Binder design against a DUF3870 domain-containing protein

The target was a DUF3870 domain-containing protein from Eubacteriales.

Target sequence: MGYLEKNDYVLVSGFAQTPKGTPLNEMYKHIGVQLLVDRKSNRIIKSDFSVISSLTKEVLQDLVQGYCIDEPFGNLENKIKKHMSIPSLGAVLQAIKSAIDRYKDTFKVL

Starting minibinder sequence: SIEDLSIEELIDILMHMNILIQMILYERGVTDFPPFVFDEGDEEGDEDEDEEELFGYTDVSDIESLSIEELRRLIRRIARRIARLLARQ

Predicted starting complex, target first:
């Protein structure tokens, strides 16, 4: 029957409020993040972001790819902050953390 | 055409469709999105309409016209298709 190692992926989402008082918040109340995670290594292998410009999304995707969820979130947060300064960065980081926390809860609850 | 796209490109498109649908649901007050754990027990071996039907949602207005229940089913179908594409790599 099936092979255990072939079903080692998890798809997880996280959301956060966009910064209030910005044009983005008037159009979209939340930023969404989706992560594809390799369960065997706990590493992010692909990501996607809602309501983020193509250039910003590509940079974020490059920064998060390969991150091991077992590491403290502060490591990823600091890496992103070193390479980006955008008004929505806090919301993006919160959305990523939300997705990571949900991934951790899924495997810890079981 | 979808026949000209690589497996990676198909996964990218499907992931983008999925987060857009989840954002539509989120804006409608549906905020519970459990992680999708790819499961070999959900075998849809004779689902033949998969790629053409899924990629037929090319217009956001078509997706926005769907009910919450239809959108929930669609995000699960998309996730399963991603899993099958990943298994082919």
């Amino acid at each position: 029957m099936g092979y255990l190692e072939k079903n080692d992926y998890v798809l997880v989402s996280g959301f956060a409020q966009t910064p209030k008082g910005t044009p983005l918040n008037e159009m979209y109340k939340h930023i969404g993040v989706q992560l594809l995670v390799d369960r065997k290594s706990n590493r992010i292998i692909k990501s996607d972001f809602s309501v983020i410009s193509s250039l910003t999304k590509e940079v974020l995707q490059d920064l998060v790819q390969g991150y091991c969820i077992d590491e403290p979130f502060g490591n990823l947060e600091n890496k992103i902050k070193k390479h980006m300064s955008i008004p929505s960065l806090g919301a993006v980081l919160q959305a990523i953390k939300s997705a990571i926390d949900r991934y951790k809860d899924t495997f810890k609850v079981l | 055409s979808i026949e000209d796209l690589s497996i990676e490109e198909l996964i990218d498109i499907l992931m983008h469709m999925n987060i857009l649908i989840q954002m539509i649901l989120y804006e409608r007050g549906v905020t519970d999105f459990p992680p999708f754990v790819f499961d070999e027990g959900d075998e849809e071996g004779d689902e033949d309409e998969d790629e053409e039907e899924l990629f037929g949602y090319t217009d956001v207005s078509d997706i926005e016209s769907l009910s919450i229940e239809e959108l929930r089913r669609l995000i699960r179908r998309i996730a399963r298709r991603i899993a099958r594409l990943l298994a082919r790599q």

All structures, and all verdicts on whether a change helped, hurt or left binding alone, came from computation rather than experiment.

The first mutant, D12E+I19R+E27Y, was predicted to bind far more weakly than the starting design, the initial reference. The binder's Ile19 had packed against the target's Phe15, Gly32 and Gln34. In a different pose, Arg19 paired with target Asp48 but approached the like-charged Lys57. Binder position 12 lost its salt bridge to target Lys46, while Tyr27 reached target Ser13 and Arg102. No single change could be blamed.

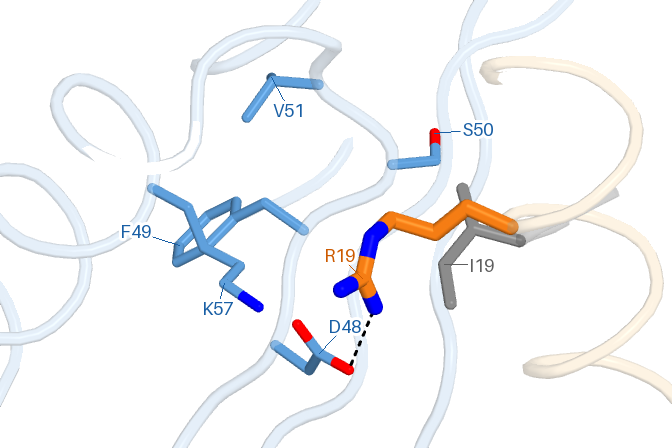
I19R near target Asp48, Ser50 and Lys57, with the old binder laid onto the new pose, the old side chain gray, the new one orange and target residues blue. Only one of the repeated predictions is pictured each time, with dashes for its possible hydrogen bonds; the text counts only contacts that most of the models share.

I19L gave a predicted gain and became the reference. In the binder's first helix, Leu19 kept contact with target Gly32 and Gln34, left Phe15, and reached Asp48, Phe49 and Ser50. Leucine branches farther from the backbone than isoleucine, which may have suited this patch of sheet. The binder's Met15 also gained a backbone hydrogen bond to target Gln34, while His16 lost one to Asp48.

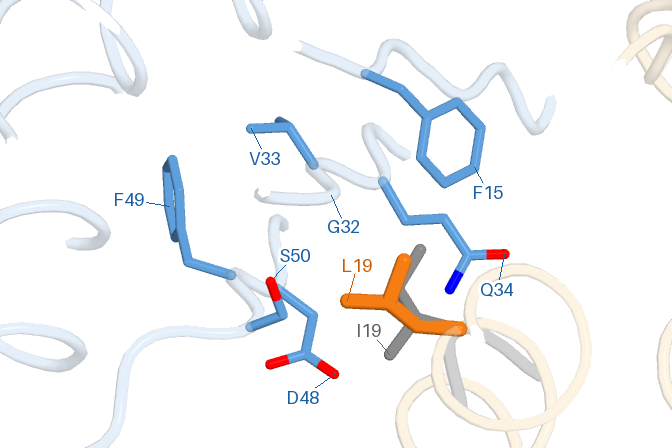
I19L among target Phe15, Gly32, Gln34, Asp48, Phe49 and Ser50.

With H16K+L19F+M23L, predicted binding was much weaker. The binder's Phe19 covered much the same patch as leucine, but Lys16 lacked histidine's hydrogen bond to target Asp48. Binder Leu23 retained only target Phe15, where methionine had also reached His30, Ile31 and Ser50. That lost reach may have contributed.

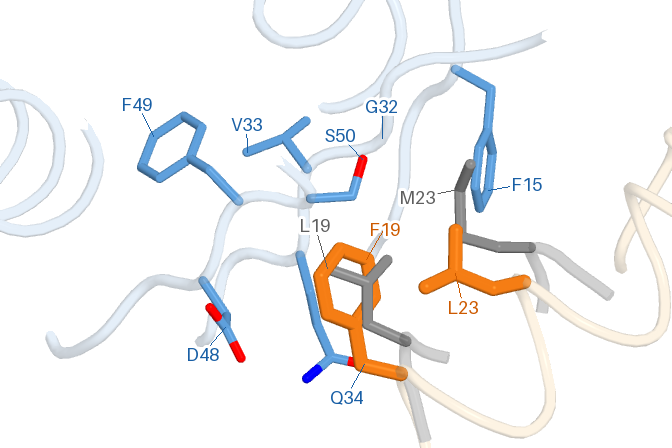
L19F and M23L beside target Phe15, Gly32, Gln34 and Asp48.

I11W+M23F+E27L brought a large predicted loss. The reference's Ile11 had rested on target Lys46, Met23 on the patch around Phe15, and Glu27 had hydrogen-bonded to His30. The added aromatic rings may have crowded the helix, but the mutant could not be placed reliably enough to tell.

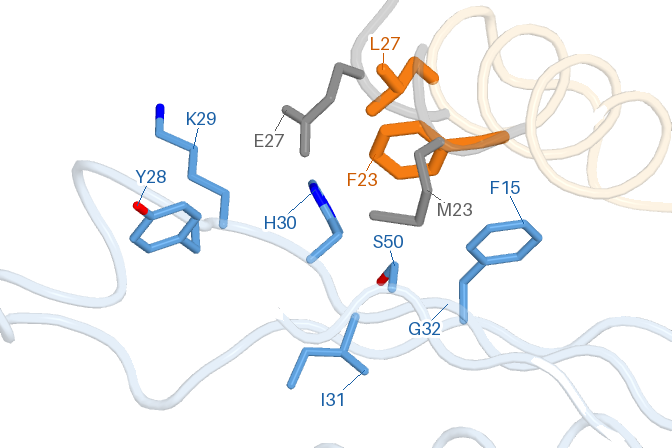
M23F and E27L with target Phe15, Tyr28, His30 and Ile31.

R81A left predicted binding essentially unchanged and was not kept. Neither side chain at this position in the binder's fourth helix made lasting contact with the target.

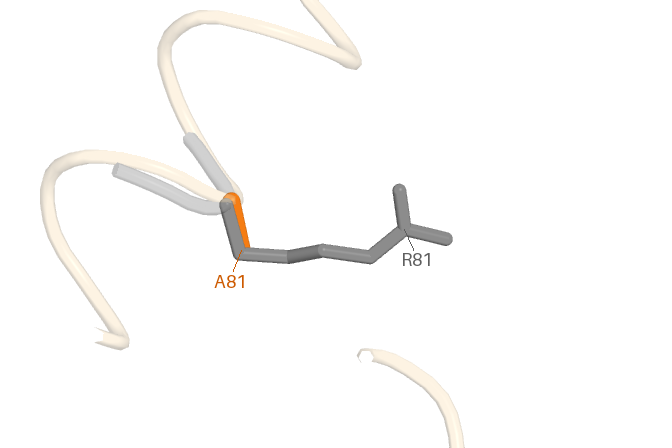
R81A, with no target residue near enough to draw.

H16Y+N18Y+E27L was predicted to impair binding severely. The binder's His16, Asn18 and Glu27 had hydrogen-bonded to target Asp48, Gln34 and His30, respectively. Their replacements merely packed against those partners, with Tyr18 also touching target Leu11. The new packing apparently did not make up for what was lost.

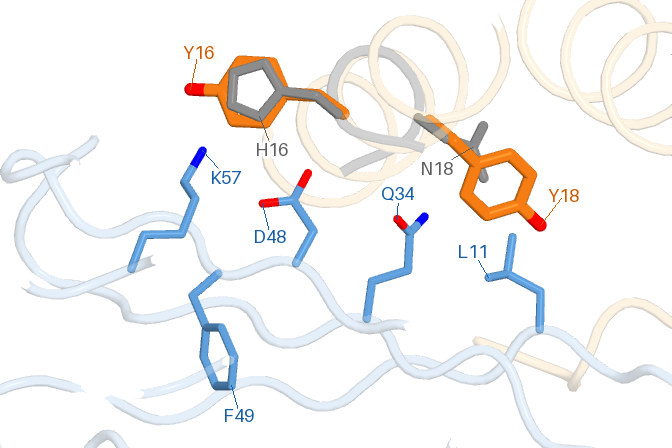
H16Y and N18Y near target Leu11, Gln34 and Asp48.

For Q22Y, predicted binding was weaker. The binder's Gln22 had hydrogen-bonded to target Ser13, whereas tyrosine lay against Ser13, Phe15 and Gln34 without that bond. The backbone bond to Gln34 also shifted from binder Met15 to Leu19. A flexible amide seemed to suit this partly polar spot better than a ring.

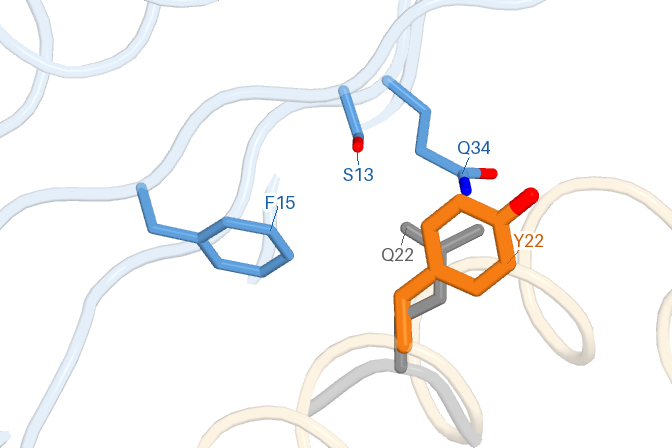
Q22Y beside target Ser13, Phe15 and Gln34.

The mutant M15Q+E27K+A87V was predicted to bind much more weakly. Binder Gln15 hydrogen-bonded to the backbone of target Gln34 but gave up methionine's packing on Leu36 and Lys46, plausibly a poor trade. Binder Lys27 lost the bond to target His30, and position 87 lost a glancing contact with Asn7.

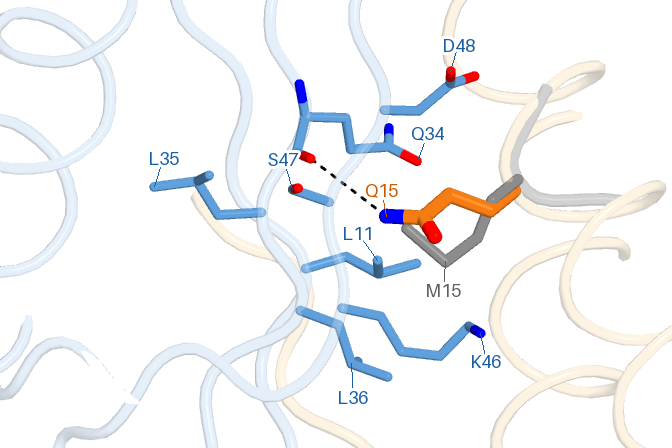
M15Q among target Gln34, Leu36, Lys46, Ser47 and Asp48.

E27K alone made little difference to predicted binding and was set aside. The binder's hydrogen bond to target His30 disappeared and thus seemed dispensable, pointing to M15Q or A87V, or the combination, for the previous loss.

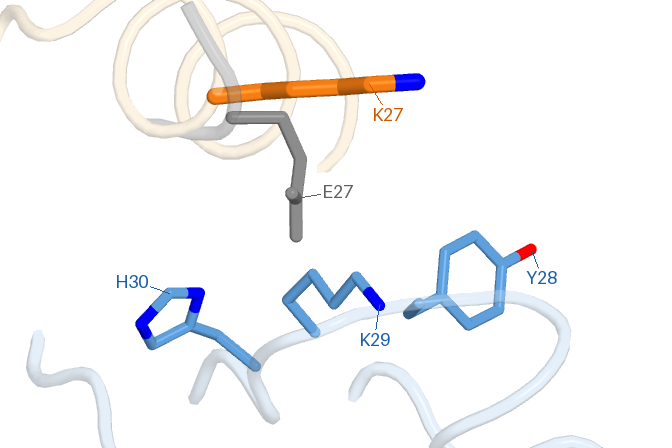
E27K next to target Tyr28, Lys29 and His30.

Predicted binding also held steady with H16N, and the reference stayed. The binder's asparagine preserved the hydrogen bond that histidine had made to target Asp48.

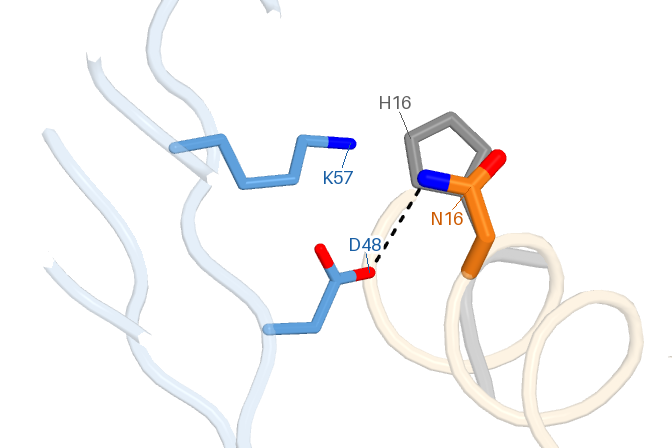
H16N with target Asp48 and Lys57.

F33L+P35I+D39K was predicted to improve binding and became the new reference, retaining I19L. In the binder's loop, Leu33 kept phenylalanine's contact with target Phe15 and its backbone bond to Arg102. Ile35, like proline, packed on target Val12, Arg102 and Thr106. Binder Lys39 only grazed target Asn7 and Asp8. Isoleucine's preference for extended backbones may have favored the adjoining strand, and lysine may have complemented Asp8, but these similar contacts did not reveal which change mattered.

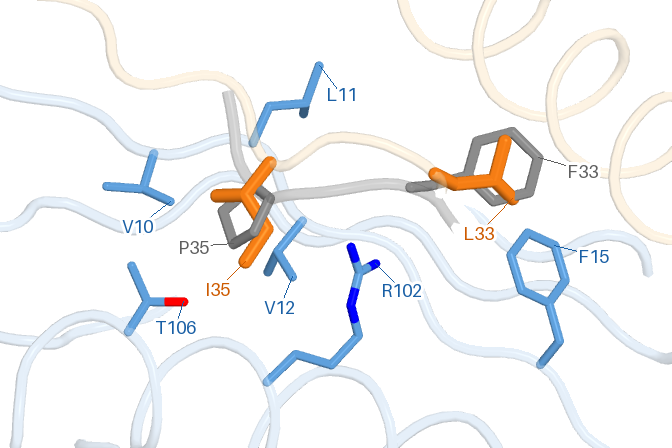
P35I and F33L against target Val12, Phe15, Arg102 and Thr106.

L19K caused a large predicted loss. The binder's lysine formed a salt bridge with target Asp48 but abandoned leucine's packing on Gly32, Val33 and Phe49. Binder Met15 and Gln22 also lost hydrogen bonds to target Gln34. A charge pair was apparently no substitute for a nonpolar side chain seated on the sheet.

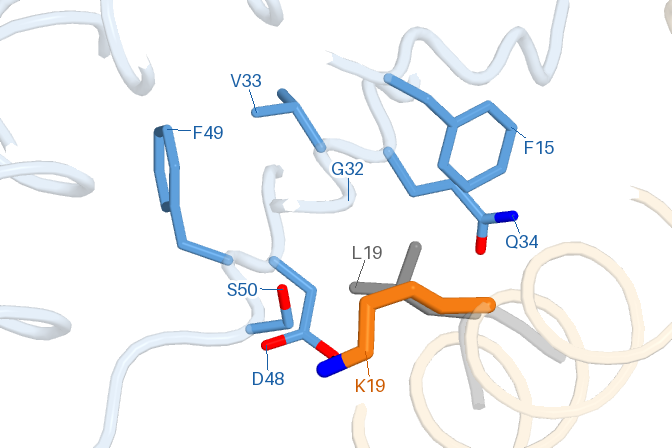
L19K among target Gly32, Val33, Gln34, Asp48 and Phe49.

Predicted binding was far weaker for M15K+I35A+F38L. Binder Lys15 lost methionine's packing on target Leu36, Lys46 and Ser47, and put a positive charge near Lys46. The smaller Ala35 no longer reached target Arg102, and Leu38 kept its backbone pairing with Tyr9 but lost Leu36. Repulsion and thinner packing could both have contributed.

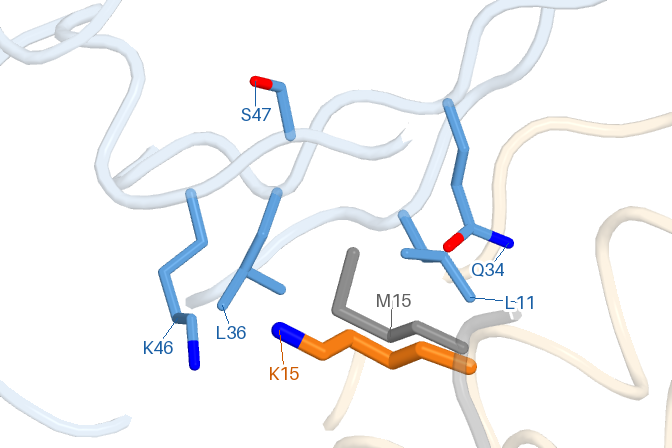
M15K near target Leu11, Leu36 and Lys46.

E8D+M15I+D48E was roughly neutral for predicted binding and was not adopted. Binder Asp8 maintained the salt bridge to target Lys46, and Ile15 packed on Gln34, Leu36 and Lys46, suggesting that another hydrophobic residue could stand in for methionine. The binder's own position 48 stayed clear of the target.

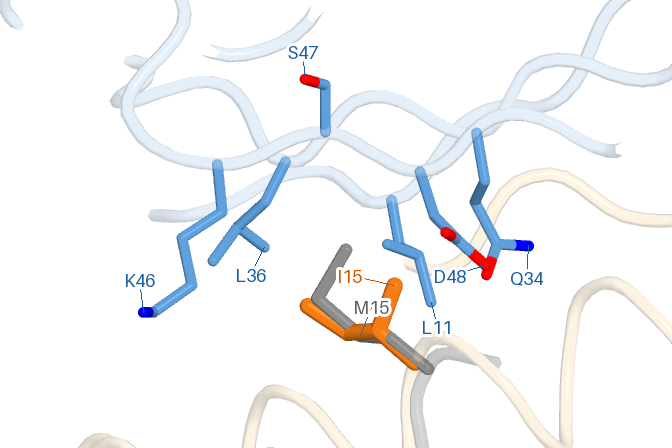
M15I beside target Gln34, Leu36 and Lys46.

I11E+E27N+P34W was predicted to impair binding greatly. Binder Glu11 added a salt bridge to target Lys46, and Trp34, unlike the barely engaged proline, paired its backbone with target Ser13 and packed on Phe15 and Arg102. However, binder Leu33 lost Phe15, and Asn27 kept its bond to target His30 but lost those to the nearby backbone. Tryptophan may have displaced useful contacts, though its effect was not isolated.

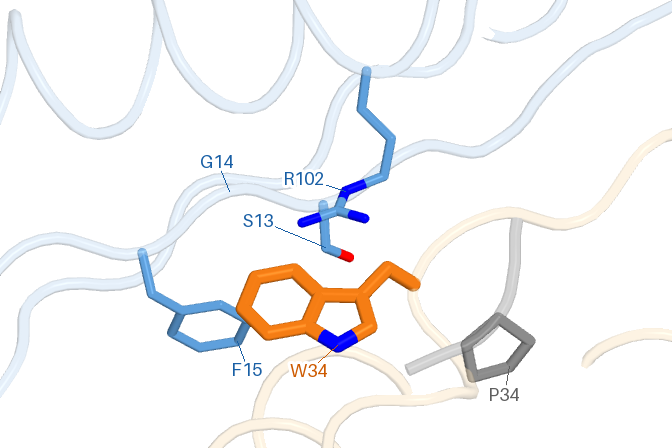
P34W near target Ser13, Phe15 and Arg102.

L19R+Y26D+F36Y produced a steep predicted loss, with no dependable model of the complex. It put charges where the binder's Leu19 had packed on the sheet and Tyr26 on target Phe15 and His30, and added a hydroxyl to Phe36, which had lain on target Leu11. The earlier L19K result made Arg19 a reasonable suspect.

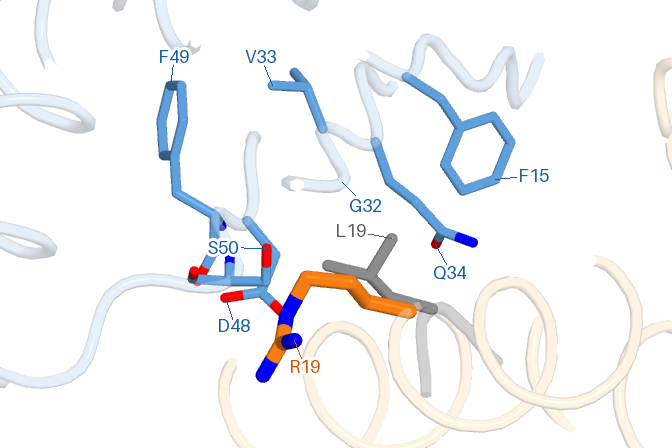
L19R with target Gly32, Gln34, Asp48 and Phe49.

H16R had no clear effect on predicted binding and was not carried forward. The binder's arginine lost histidine's hydrogen bond and packing with target Asp48 and sat near the positive Lys57. This position therefore seemed tolerant, and its bond optional.

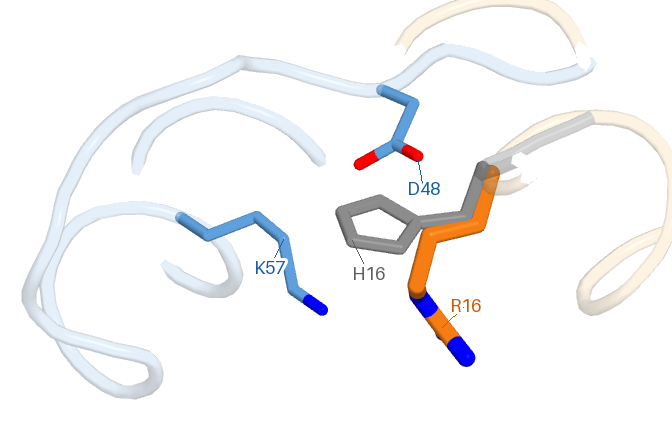
H16R near target Asp48 and Lys57.

I11D+L19W+M23A was predicted to bind far more weakly, and its placement was uncertain. The reference's Ile11 had packed on target Lys46, Leu19 on the sheet, and Met23 on Phe15, Tyr28, Gly32 and Ser50. Adding charge at the first site, bulk at the second and a gap at the third may have spoiled the helix's fit.

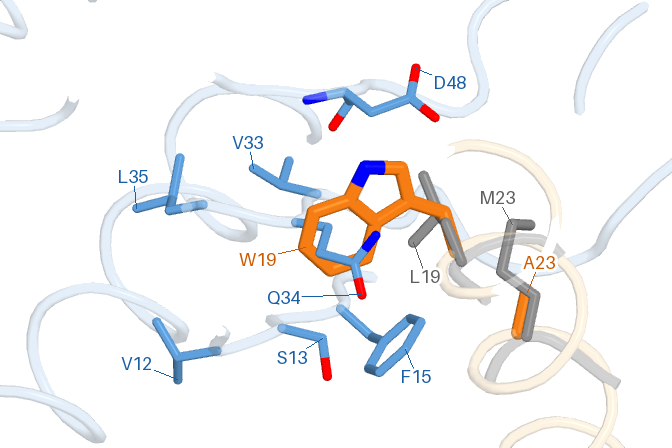
L19W and M23A, with the mutant laid onto the earlier design's pose, near target Phe15, Val33, Gln34 and Asp48.

L19V+L33Y+P34W showed a large predicted loss. The binder's shorter Val19 still touched target Gly32, Val33 and Gln34 but no longer reached Asp48 or Phe49. Binder Trp34 again engaged target Ser13 and Phe15, while Tyr33 lost leucine's hold on Phe15 and Arg102. Either the helix or the loop changes could have been responsible.

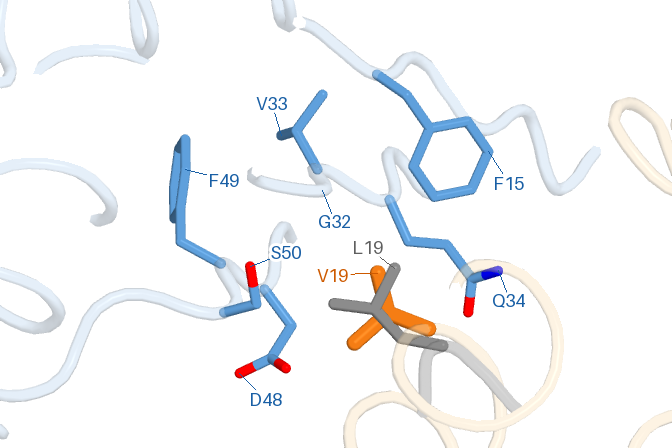
L19V among target Gly32, Val33, Gln34, Asp48 and Phe49.

The best design overall carried I19L+F33L+P35I+D39K and was predicted to bind far more tightly than the start, with a confidently modelled interface.

Final sequence: SIEDLSIEELIDILMHMNLLIQMILYERGVTDLPIFVFKEGDEEGDEDEDEEELFGYTDVSDIESLSIEELRRLIRRIARRIARLLARQ

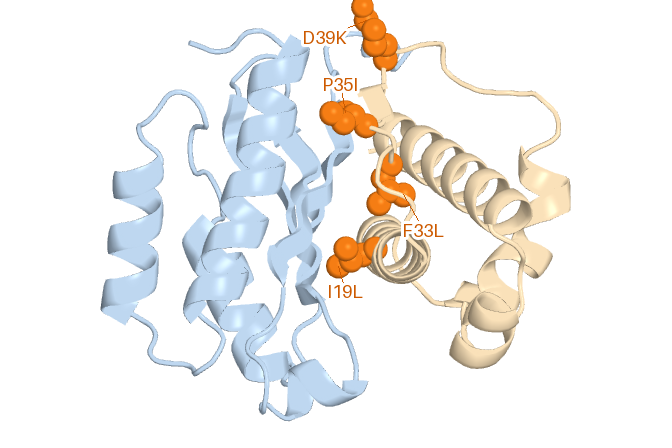
The final complex, with the target pale blue, the binder pale orange and side chains that differ from the start as orange spheres.

The predictions favored a binder helix lying across the target's sheet. Leucine was the best-supported choice at binder position 19, covering target Gly32 to Gln34, Asp48 and Phe49. Position 15 appeared to need a hydrophobic side chain, methionine or isoleucine, against target Leu36 and Lys46. Gln22 supplied hydrogen bonds to target Ser13 and Gln34. The final model also placed binder Met23 and Tyr26 on target Phe15, Asn18 at Gln34, and Glu8, Ile11 and Asp12 around Lys46, though these were never varied alone.

Beyond the helix, the predictions favored Leu33, Ile35 and Lys39 as a set, with the two aliphatic residues packing around target Phe15, Val12 and Arg102. Binder Phe36 and Phe38 paired backbones with target Leu11 and Tyr9, and Leu86 packed on Tyr9 and Leu36. Binder positions 16, 27 and 81 tolerated the single changes tried.

The clearest things to avoid were lysine at binder position 19 and tyrosine at 22. Polar residues at 15, replacements for Met23 and tryptophan at 34 were also disfavored, but only in combinations. Extra salt bridges did not improve predicted binding in the mutants that gave up close packing elsewhere.